# Design review: a minibinder for a Calorimonas adulescens nucleotidyltransferase

The target was a nucleotidyltransferase family protein from Calorimonas adulescens, possibly a single domain of it.

Target sequence: MIDDVLKNQNVIWAFTGSASFVIQGMQMPVHDIDIQTDKDGAYKIEKLFSEYIVAPVQFCGTESIRSHFGKLMISNEKVELMGDIQKRLPSGEWENPISLKELIKYIDFEGHSIPVLSLEYEYHAYKILGRYDKADQLLAFIKNSSYKSQ

The site was a largely hydrophobic surface of helices and strands, bordered by polar loops. The 76-residue starting binder met it with two helices and an acidic tail.

Starting binder: VLRRRFKKLLRELLRRAKKRLKEDDDDGNEEDDKDLLRLVELIGFVLYVIMRRRRGGKDDEDDDDDDSYYRLFRRR

Folding the sequences together gives this model.
Amino acid sequence: MIDDVLKNQNVIWAFTGSASFVIQGMQMPVHDIDIQTDKDGAYKIEKLFSEYIVAPVQFCGTESIRSHFGKLMISNEKVELMGDIQKRLPSGEWENPISLKELIKYIDFEGHSIPVLSLEYEYHAYKILGRYDKADQLLAFIKNSSYKSQ
Amino acid sequence: VLRRRFKKLLRELLRRAKKRLKEDDDDGNEEDDKDLLRLVELIGFVLYVIMRRRRGGKDDEDDDDDDSYYRLFRRR
Repeated sequence: MIDDVLKNQNVIWAFTGSASFVIQGMQMPVHDIDIQTDKDGAYKIEKLFSEYIVAPVQFCGTESIRSHFGKLMISNEKVELMGDIQKRLPSGEWENPISLKELIKYIDFEGHSIPVLSLEYEYHAYKILGRYDKADQLLAFIKNSSYKSQ
Repeated sequence: VLRRRFKKLLRELLRRAKKRLKEDDDDGNEEDDKDLLRLVELIGFVLYVIMRRRRGGKDDEDDDDDDSYYRLFRRR
């Protein structure tokens, strides 16, 4: 029931970061919930959780990464929202916001169909950001037969 | 105990989200509302997973910038 409905999302979003990696089968600590979405999704999610806002959604970032970024605190856990994330390319130019729809996988985890970003995309994203140790960790797991058979 | 606290948290998250959707229902966009409530359910569930892992004696290493893209910009 839920699986069929989630495949036709009108609001585009997915878990990313360590929570997503663990849901996909990696072993690592999980500290925060990270969500990628588009600009409209970031503001819609902010509204739903208006009583939990600790940083309102606004366009911000560093010289390497920017997004419509917001932060929530729910039961002492941080939830980060990143709408229309953009990375600075090696050329020095900013990429256009990426369409998430083609990057989302649905993982069956404890009876839930959970939208996550493909680890292949996250591997390339970490390489662009210069996080080579993290990118290598992801690549090693991607080559794992357990991940490939999903 | 932890499962009961999770169910209470999830009910409250959904109650508040439904209230927000009804207050701002000027356009009657029910397809977006359904997707947004599903998002709330999944966020609540993943919060439960994190809380459960911490109670399970999971090592909490001092590595506070590994989990989020956005923490990359905090250094100088």

All structures and binding outcomes here were computed, and none was tested experimentally. Mutations always refer to the binder.

## Round 1

L13K replaced a first-helix leucine that packed on target F49 and Y52. In the tail, K58E changed a residue without steady contact, while E61L and D63L changed residues that grazed target H31. With these mutations, the modelled complex seemed far more loosely bound, and the starting design stayed.

K13 kept target Y52 but lost F49, and the new tail residues made no steady contact. A charge against this aromatic patch was the likeliest cost.

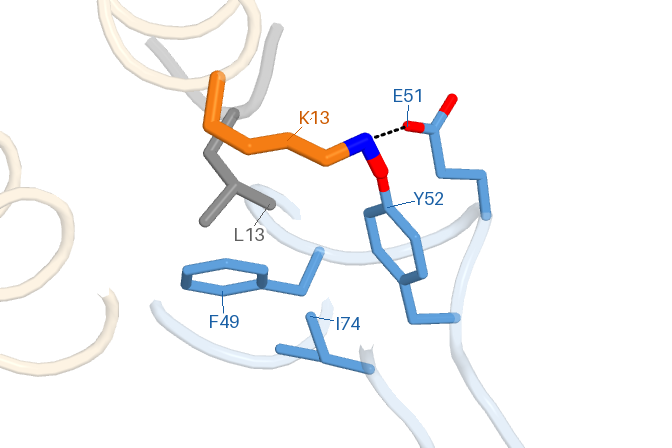
L13K near target F49, Y52 and I74, with the old side chain gray, the new one orange and target residues blue. In every panel, a dashed line is a polar contact in that particular model; a bond that most other predictions lack is treated as absent in the text.

## Round 2

D32E, L47I, M51Q and R76Q came next. D32 touched target V11 and paired with K44, L47 packed on target I33, I74 and E77, M51 grazed target E77, and R76 had no steady partner. The combination was predicted to tighten binding and became the running best.

E32 kept the salt bridge and added packing on target N10 and K44. Q51 hydrogen-bonded to target S75 and E77, while I47 and Q76 changed no contacts. The longer acid and the new amide plausibly suited these polar edges, though neither was isolated.

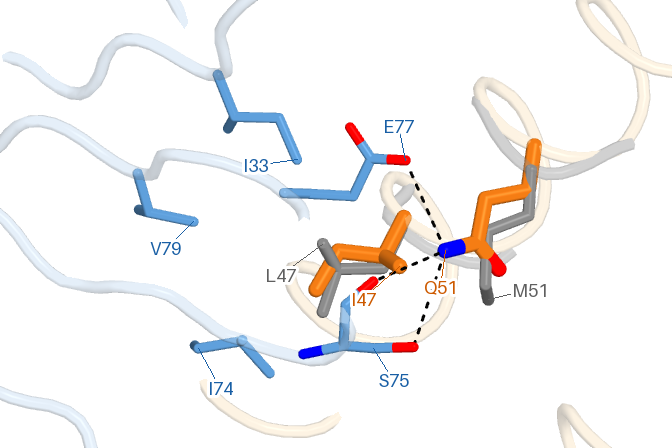
L47I and M51Q near target I33, I74, S75 and E77.

## Round 3

R16Y altered packing on target E51 and Y52, and F45N altered packing on target F109, E110, H112 and I114. Y70A and F73Y changed tail residues that brushed the target. Relative to the running best, the variant was a predicted equal and was not adopted.

Y16 hydrogen-bonded to the target backbone, N45 kept only target H112, and A70 and Y73 both reached target F69. These gains may have offset the lost phenylalanine packing.

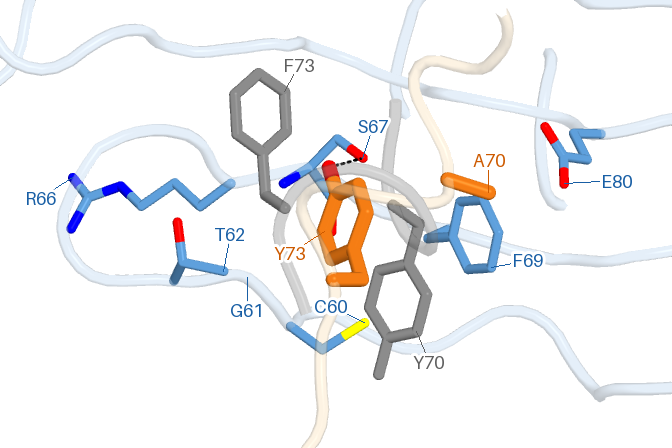
F73Y and Y70A near target R66, S67, F69 and E80, with the old binder laid onto the new pose.

## Round 4

L39I, I43V and I47V changed second-helix residues that packed on target W13, F15 and I33, respectively, among others. Y69L removed tail hydrogen bonds to target T16 and E122. The prediction was no gain and no loss, so the running best stayed.

I39 added target V11, V43 lost target I35, V47 kept its partners, and L69 rested on target Y126 and L129. The hydrophobic face apparently tolerated modest changes in shape.

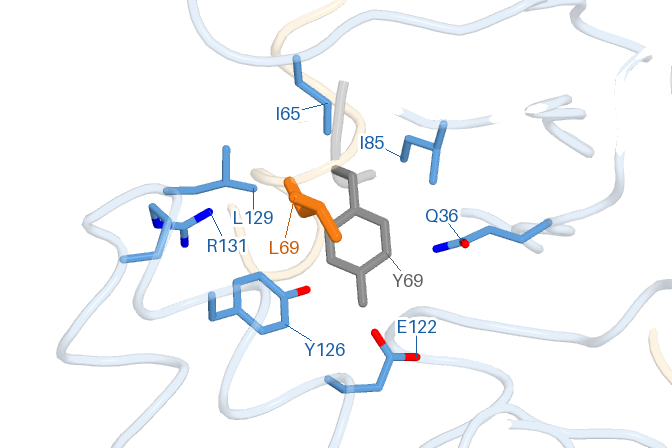
Y69L near target E122, Y126 and L129.

## Round 5

L21Q and L39A replaced leucines lying on target L48 and on target W13 and I45, respectively. R53K changed an arginine that touched target V22 and bonded to the M28 backbone, and Y69W replaced the hydrogen-bonding tail tyrosine. The modelled interaction was preserved, and nothing was carried forward.

Q21 still reached target L48, but A39 lost target I45 and K53 lost the backbone bond. New packing by W69 on target M82 and I85 may have compensated.

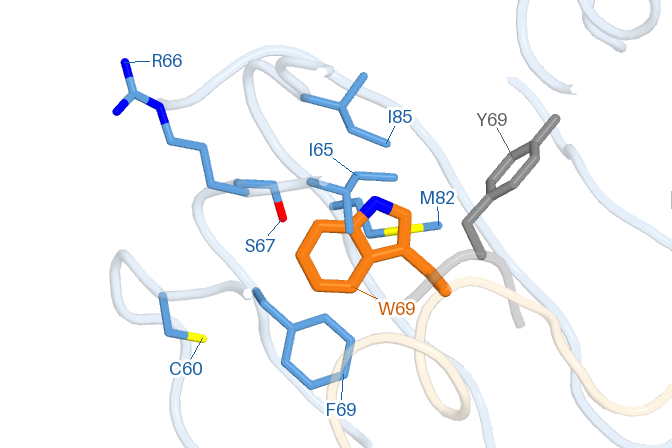
Y69W near target I65, M82 and I85.

## Round 6

R53L and R54M replaced arginines bonded to the target backbone at M28 and V30, with R54 also pairing with target E77. Y69W and F73Y changed tail residues near target I65. Predicted affinity came out even, leaving the running best unchanged.

L53 only brushed target F109, and M54 packed on target V30. Binder R55 took over the V30 bond and E77 salt bridge, probably cushioning the loss.

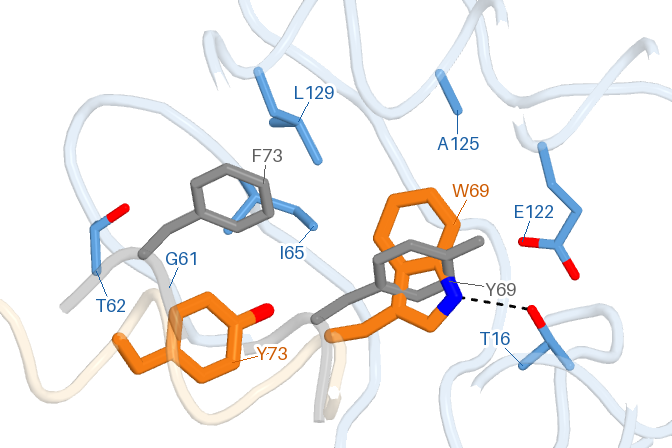
Y69W and F73Y near target T16, I65 and E122.

## Round 7

R20Q replaced an arginine that packed on target L48, bonded to S50 and paired with E51. D63N, Y69Q and F73L changed the tail, where Y69 had the firmest contacts of the three. The modelled complex seemed just as tightly bound, and the running best stood.

Q20 touched only target K47, Q69 only target I65, and L73 packed on target T62, I65 and L129. The lost polar contacts appeared dispensable.

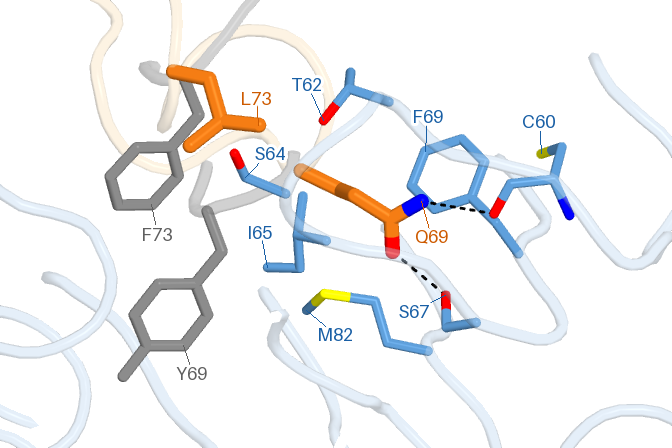
Y69Q and F73L near target T62, I65 and F69.

## Round 8

L9F, L13V and R16M changed first-helix residues that together covered target F49, E51, Y52, I74 and S75. E32P replaced the partner of target K44. The set was predicted to make binding much weaker and was discarded.

F9 moved to target I74, V13 kept only target F49, M16 kept only target Y52, and P32 lost steady contact. Binder D35 also lost its bonds to target N10. Both the smaller residue at 13 and a proline in the second helix could have contributed.

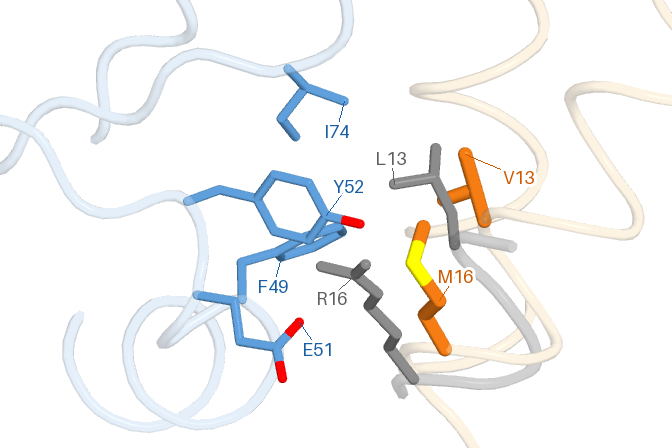
L13V and R16M near target F49, E51, Y52 and I74.

## Round 9

V46M enlarged a residue packed on target F15, I23 and I33. R16N and R53Y replaced arginines lying on target E51 and Y52 and on target V22, respectively, while D62S changed a residue without steady contact. The variant was modelled as an equivalent binder and was not kept.

M46 added target A19, suggesting spare room there. N16 bonded to target Y52, and Y53 added target V30 while retaining the M28 backbone bond.

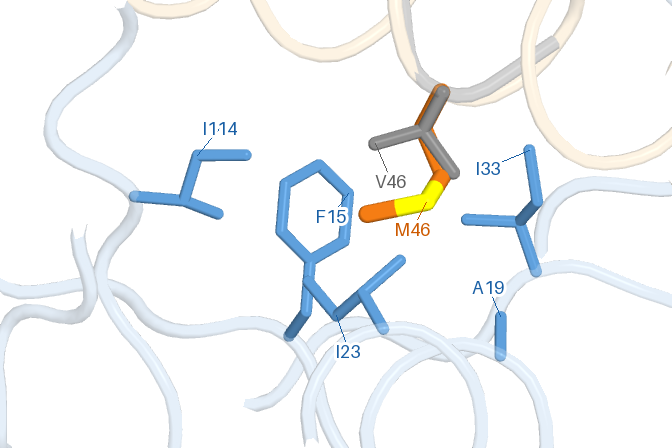
V46M near target F15, A19, I23 and I33.

## Round 10

E32I and D35Y replaced acids bound to target K44 and N10, respectively. F45G removed the ring beside target F109 and H112, and R53K again changed the partner of target M28. This variant was predicted to bind worse and was dropped.

I32 touched only target Q9, G45 lost steady contact, and K53 grazed target V22. Y35 bonded to target V11 and W13, but this apparently could not repay the lost salt bridge and packing. Glycine may also have destabilized the helix.

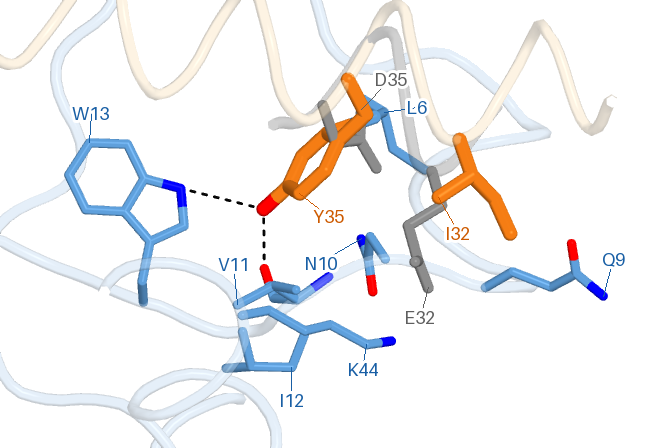
D35Y and E32I near target Q9, N10, V11, W13 and K44.

## Round 11

A17V and R20Y changed residues on target L48, D35L removed hydrogen bonds to target N10, and R74H changed a residue without steady contact. The predicted interaction held its strength, and the running best remained.

V17 added target F49, Y20 packed on target L48 and S50, and L35 only skimmed the target. Binder K19 paired with target E51, one of several new first-helix contacts that may have balanced the losses, which included some of binder L13's packing.

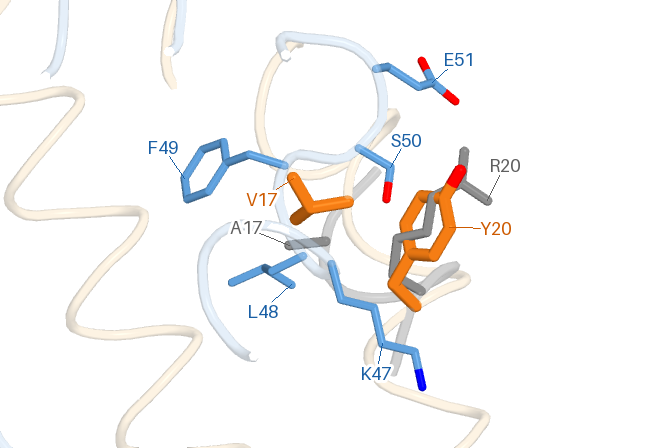
R20Y and A17V near target L48, F49, S50 and E51.

## Round 12

L42Q replaced a leucine packed on target W13, F15, H112 and I114. R54F removed a salt bridge to target E77, while Y69L and F73W changed tail residues near target I65. Computed affinity was level with the running best, which stayed.

Q42 kept target W13 and bonded to the S113 backbone, perhaps satisfying its polar group. F54 settled on target V22, and both tail residues found new packing.

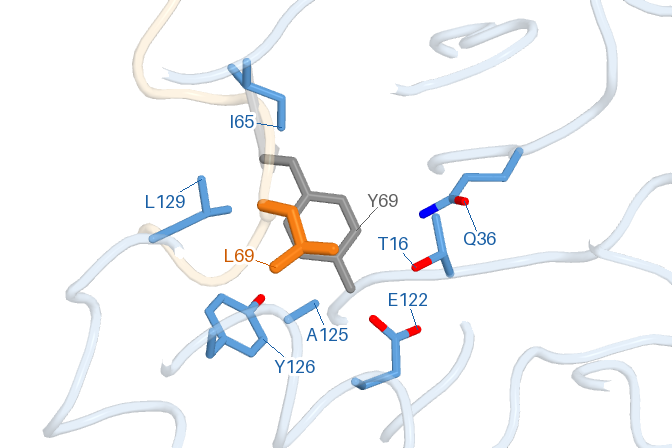
Y69L near target A125, Y126 and L129.

## Round 13

Q51Y, R52Y and R53Y replaced the partners of target S75 and E77, of target E110, and of target M28, respectively. D59V removed a bond to the target V30 backbone. The modelled complex seemed more loosely bound, and the set was dropped.

Y51 and Y52 of the binder made no steady contact, Y53 packed on target V22 and F109, and V59 touched target M28. Since round 9 had tolerated R53Y, the lost polar contacts at binder 51 and 52 were plausible causes.

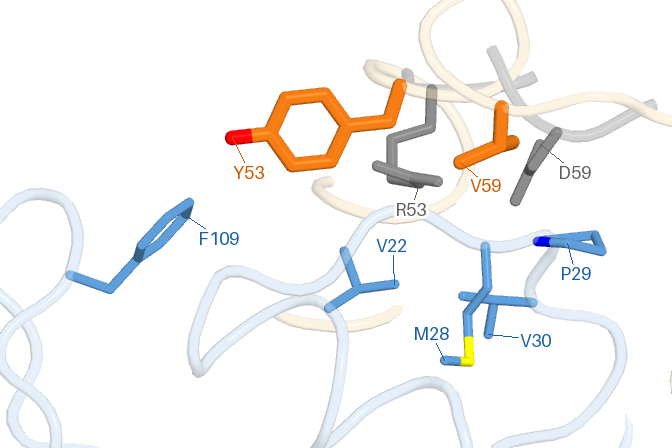
R53Y and D59V near target V22, M28, P29, V30 and F109.

## Round 14

L13K again replaced the leucine on target F49, Y52 and I74. It came with R20I at the partner of target E51, I47F at the residue on target I33, I74 and E77, and F73Y near target I65. Binding was predicted to become much weaker, so the running best stayed.

K13 traded all its packing for a hydrogen bond to target S75. I20 kept target L48, F47 added target V79, and Y73 touched target F69. The parallel with round 1 pointed to the lysine, although crowding by F47 could not be excluded.

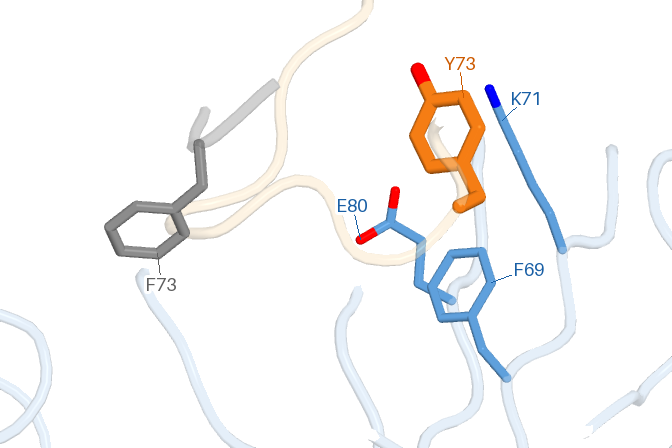
F73Y near target F69, K71 and E80, with the old binder laid onto the new pose.

## Round 15

L9M, D35T and D59E changed the partners of target S75, N10 and V30, respectively, and L72V changed a residue without steady contact. The result was predicted to bind about as well as the running best and was not adopted.

M9 only grazed target S75, T35 packed on target V11, E59 lost steady contact, and V72 brushed target R131. The lost contacts probably contributed little.

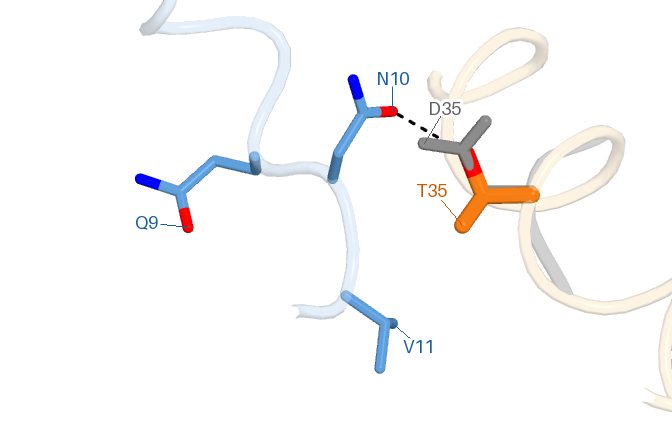
D35T near target Q9, N10 and V11.

## Round 16

R20V replaced the arginine on target L48, S50 and E51, and D35E lengthened the acid bonded to target N10. R53Y changed the residue on target V22 and M28, and D66E changed one without steady contact. The variant was predicted to bind better and became the running best.

E35 packed along target N8 to N10 and bonded to the backbone of Q9, N10 and V11. V20 packed on target K47 and L48, Y53 added target V30, and E66 stayed free. Glutamate's longer reach toward the loop backbone was a plausible source of the gain, though it was never tested alone.

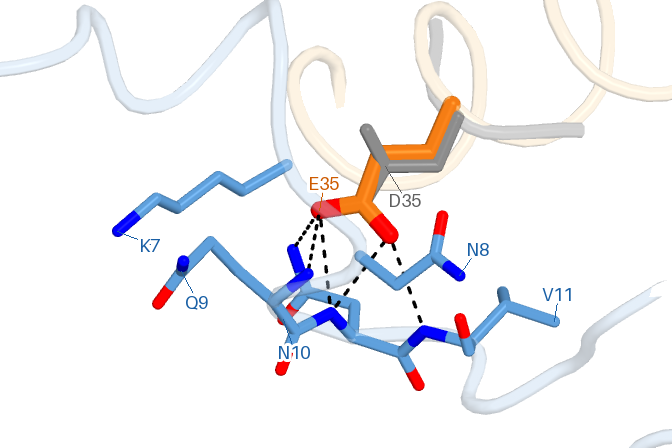
D35E near target N8, Q9, N10 and V11.

## Round 17

R16F removed a salt bridge to target E51 and a hydrogen bond to Y52. V20E and L21A changed residues packed on target L48, and V49M changed one on target F109. The modelled interaction was greatly weakened, and the variant was discarded.

F16 packed on target L48 and E51, and M49 kept target F109, but E20 barely reached the target and A21 lost contact. Earlier rounds had tolerated other residues at 16, so losing the packing from both 20 and 21 seemed the likelier cause.

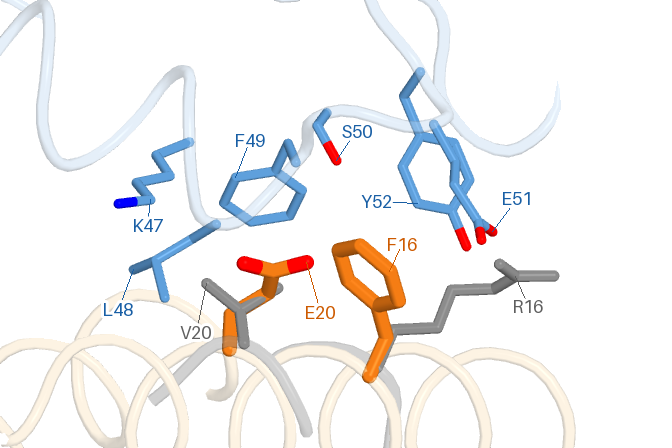
R16F and V20E near target K47, L48, E51 and Y52.

## Round 18

L42P replaced the leucine on target W13, H112 and I114, and R54H replaced a partner of target E77. A17D and R38N changed residues that grazed target L48 and H112, respectively. Predicted affinity came out far behind, and the running best stayed.

The binder shifted, and its L13 lost target F49 and Y52. P42 touched target W13 and P115, H54 reached target V22 and V30, and D17 and N38 made little or no contact. Because glutamine had been tolerated at 42, helix distortion by proline was a likely cause, perhaps compounded by the charge at 17.

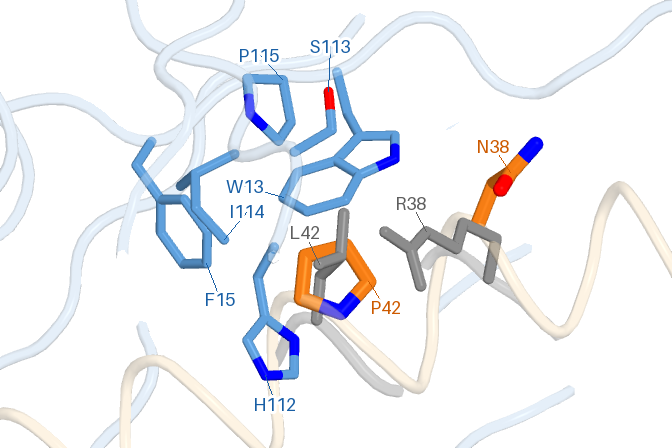
L42P and R38N near target W13, H112, I114 and P115.

## What the target wants from a binder

The best design came from round 16. It carried D32E, L47I, M51Q and R76Q, followed by R20V, D35E, R53Y and D66E, and was predicted to bind better than the start, with a confidently modelled interface.

Final binder: VLRRRFKKLLRELLRRAKKVLKEDDDDGNEEEDKELLRLVELIGFVIYVIQRYRRGGKDDEDDDDEDSYYRLFRRQ

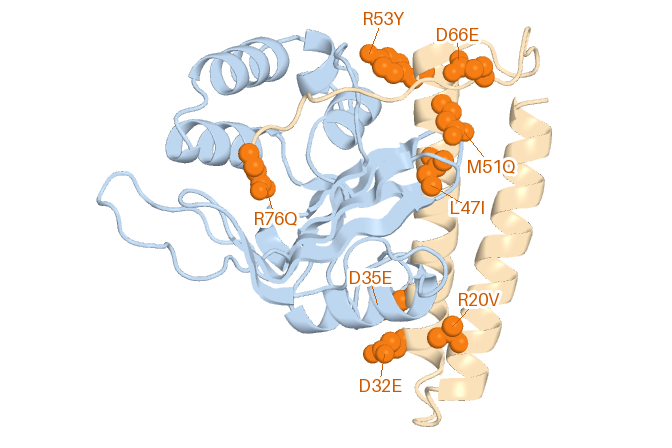
The final complex, with the target pale blue, the binder pale orange and side chains that differ from the start as orange spheres.

The predictions favored leucine at binder 13, against target F49, Y52 and I74, and side chains at binder 20 and 21 able to pack on target L48. Binder 39, 42, 43, 46 and 47 formed a hydrophobic face over target W13, F15, I33 and I45 that accepted some variation in size. Binder F45 covered target F109 and H112, although one variant tolerated asparagine there.

At the edges, the models favored glutamates at binder 32 and 35, for target K44 and the N8 to V11 loop. They also favored glutamine at binder 51, for target S75 and E77, and retained R52 opposite target E110. Tail positions 69 and 73 accepted varied side chains without a predicted gain.

Because mutations always came in groups, individual roles remained inferences. The predictions argued against lysine or valine at binder 13, proline or glycine in the second helix, stripping the packing from target L48, and replacing both polar residues at binder 51 and 52 with aromatic rings.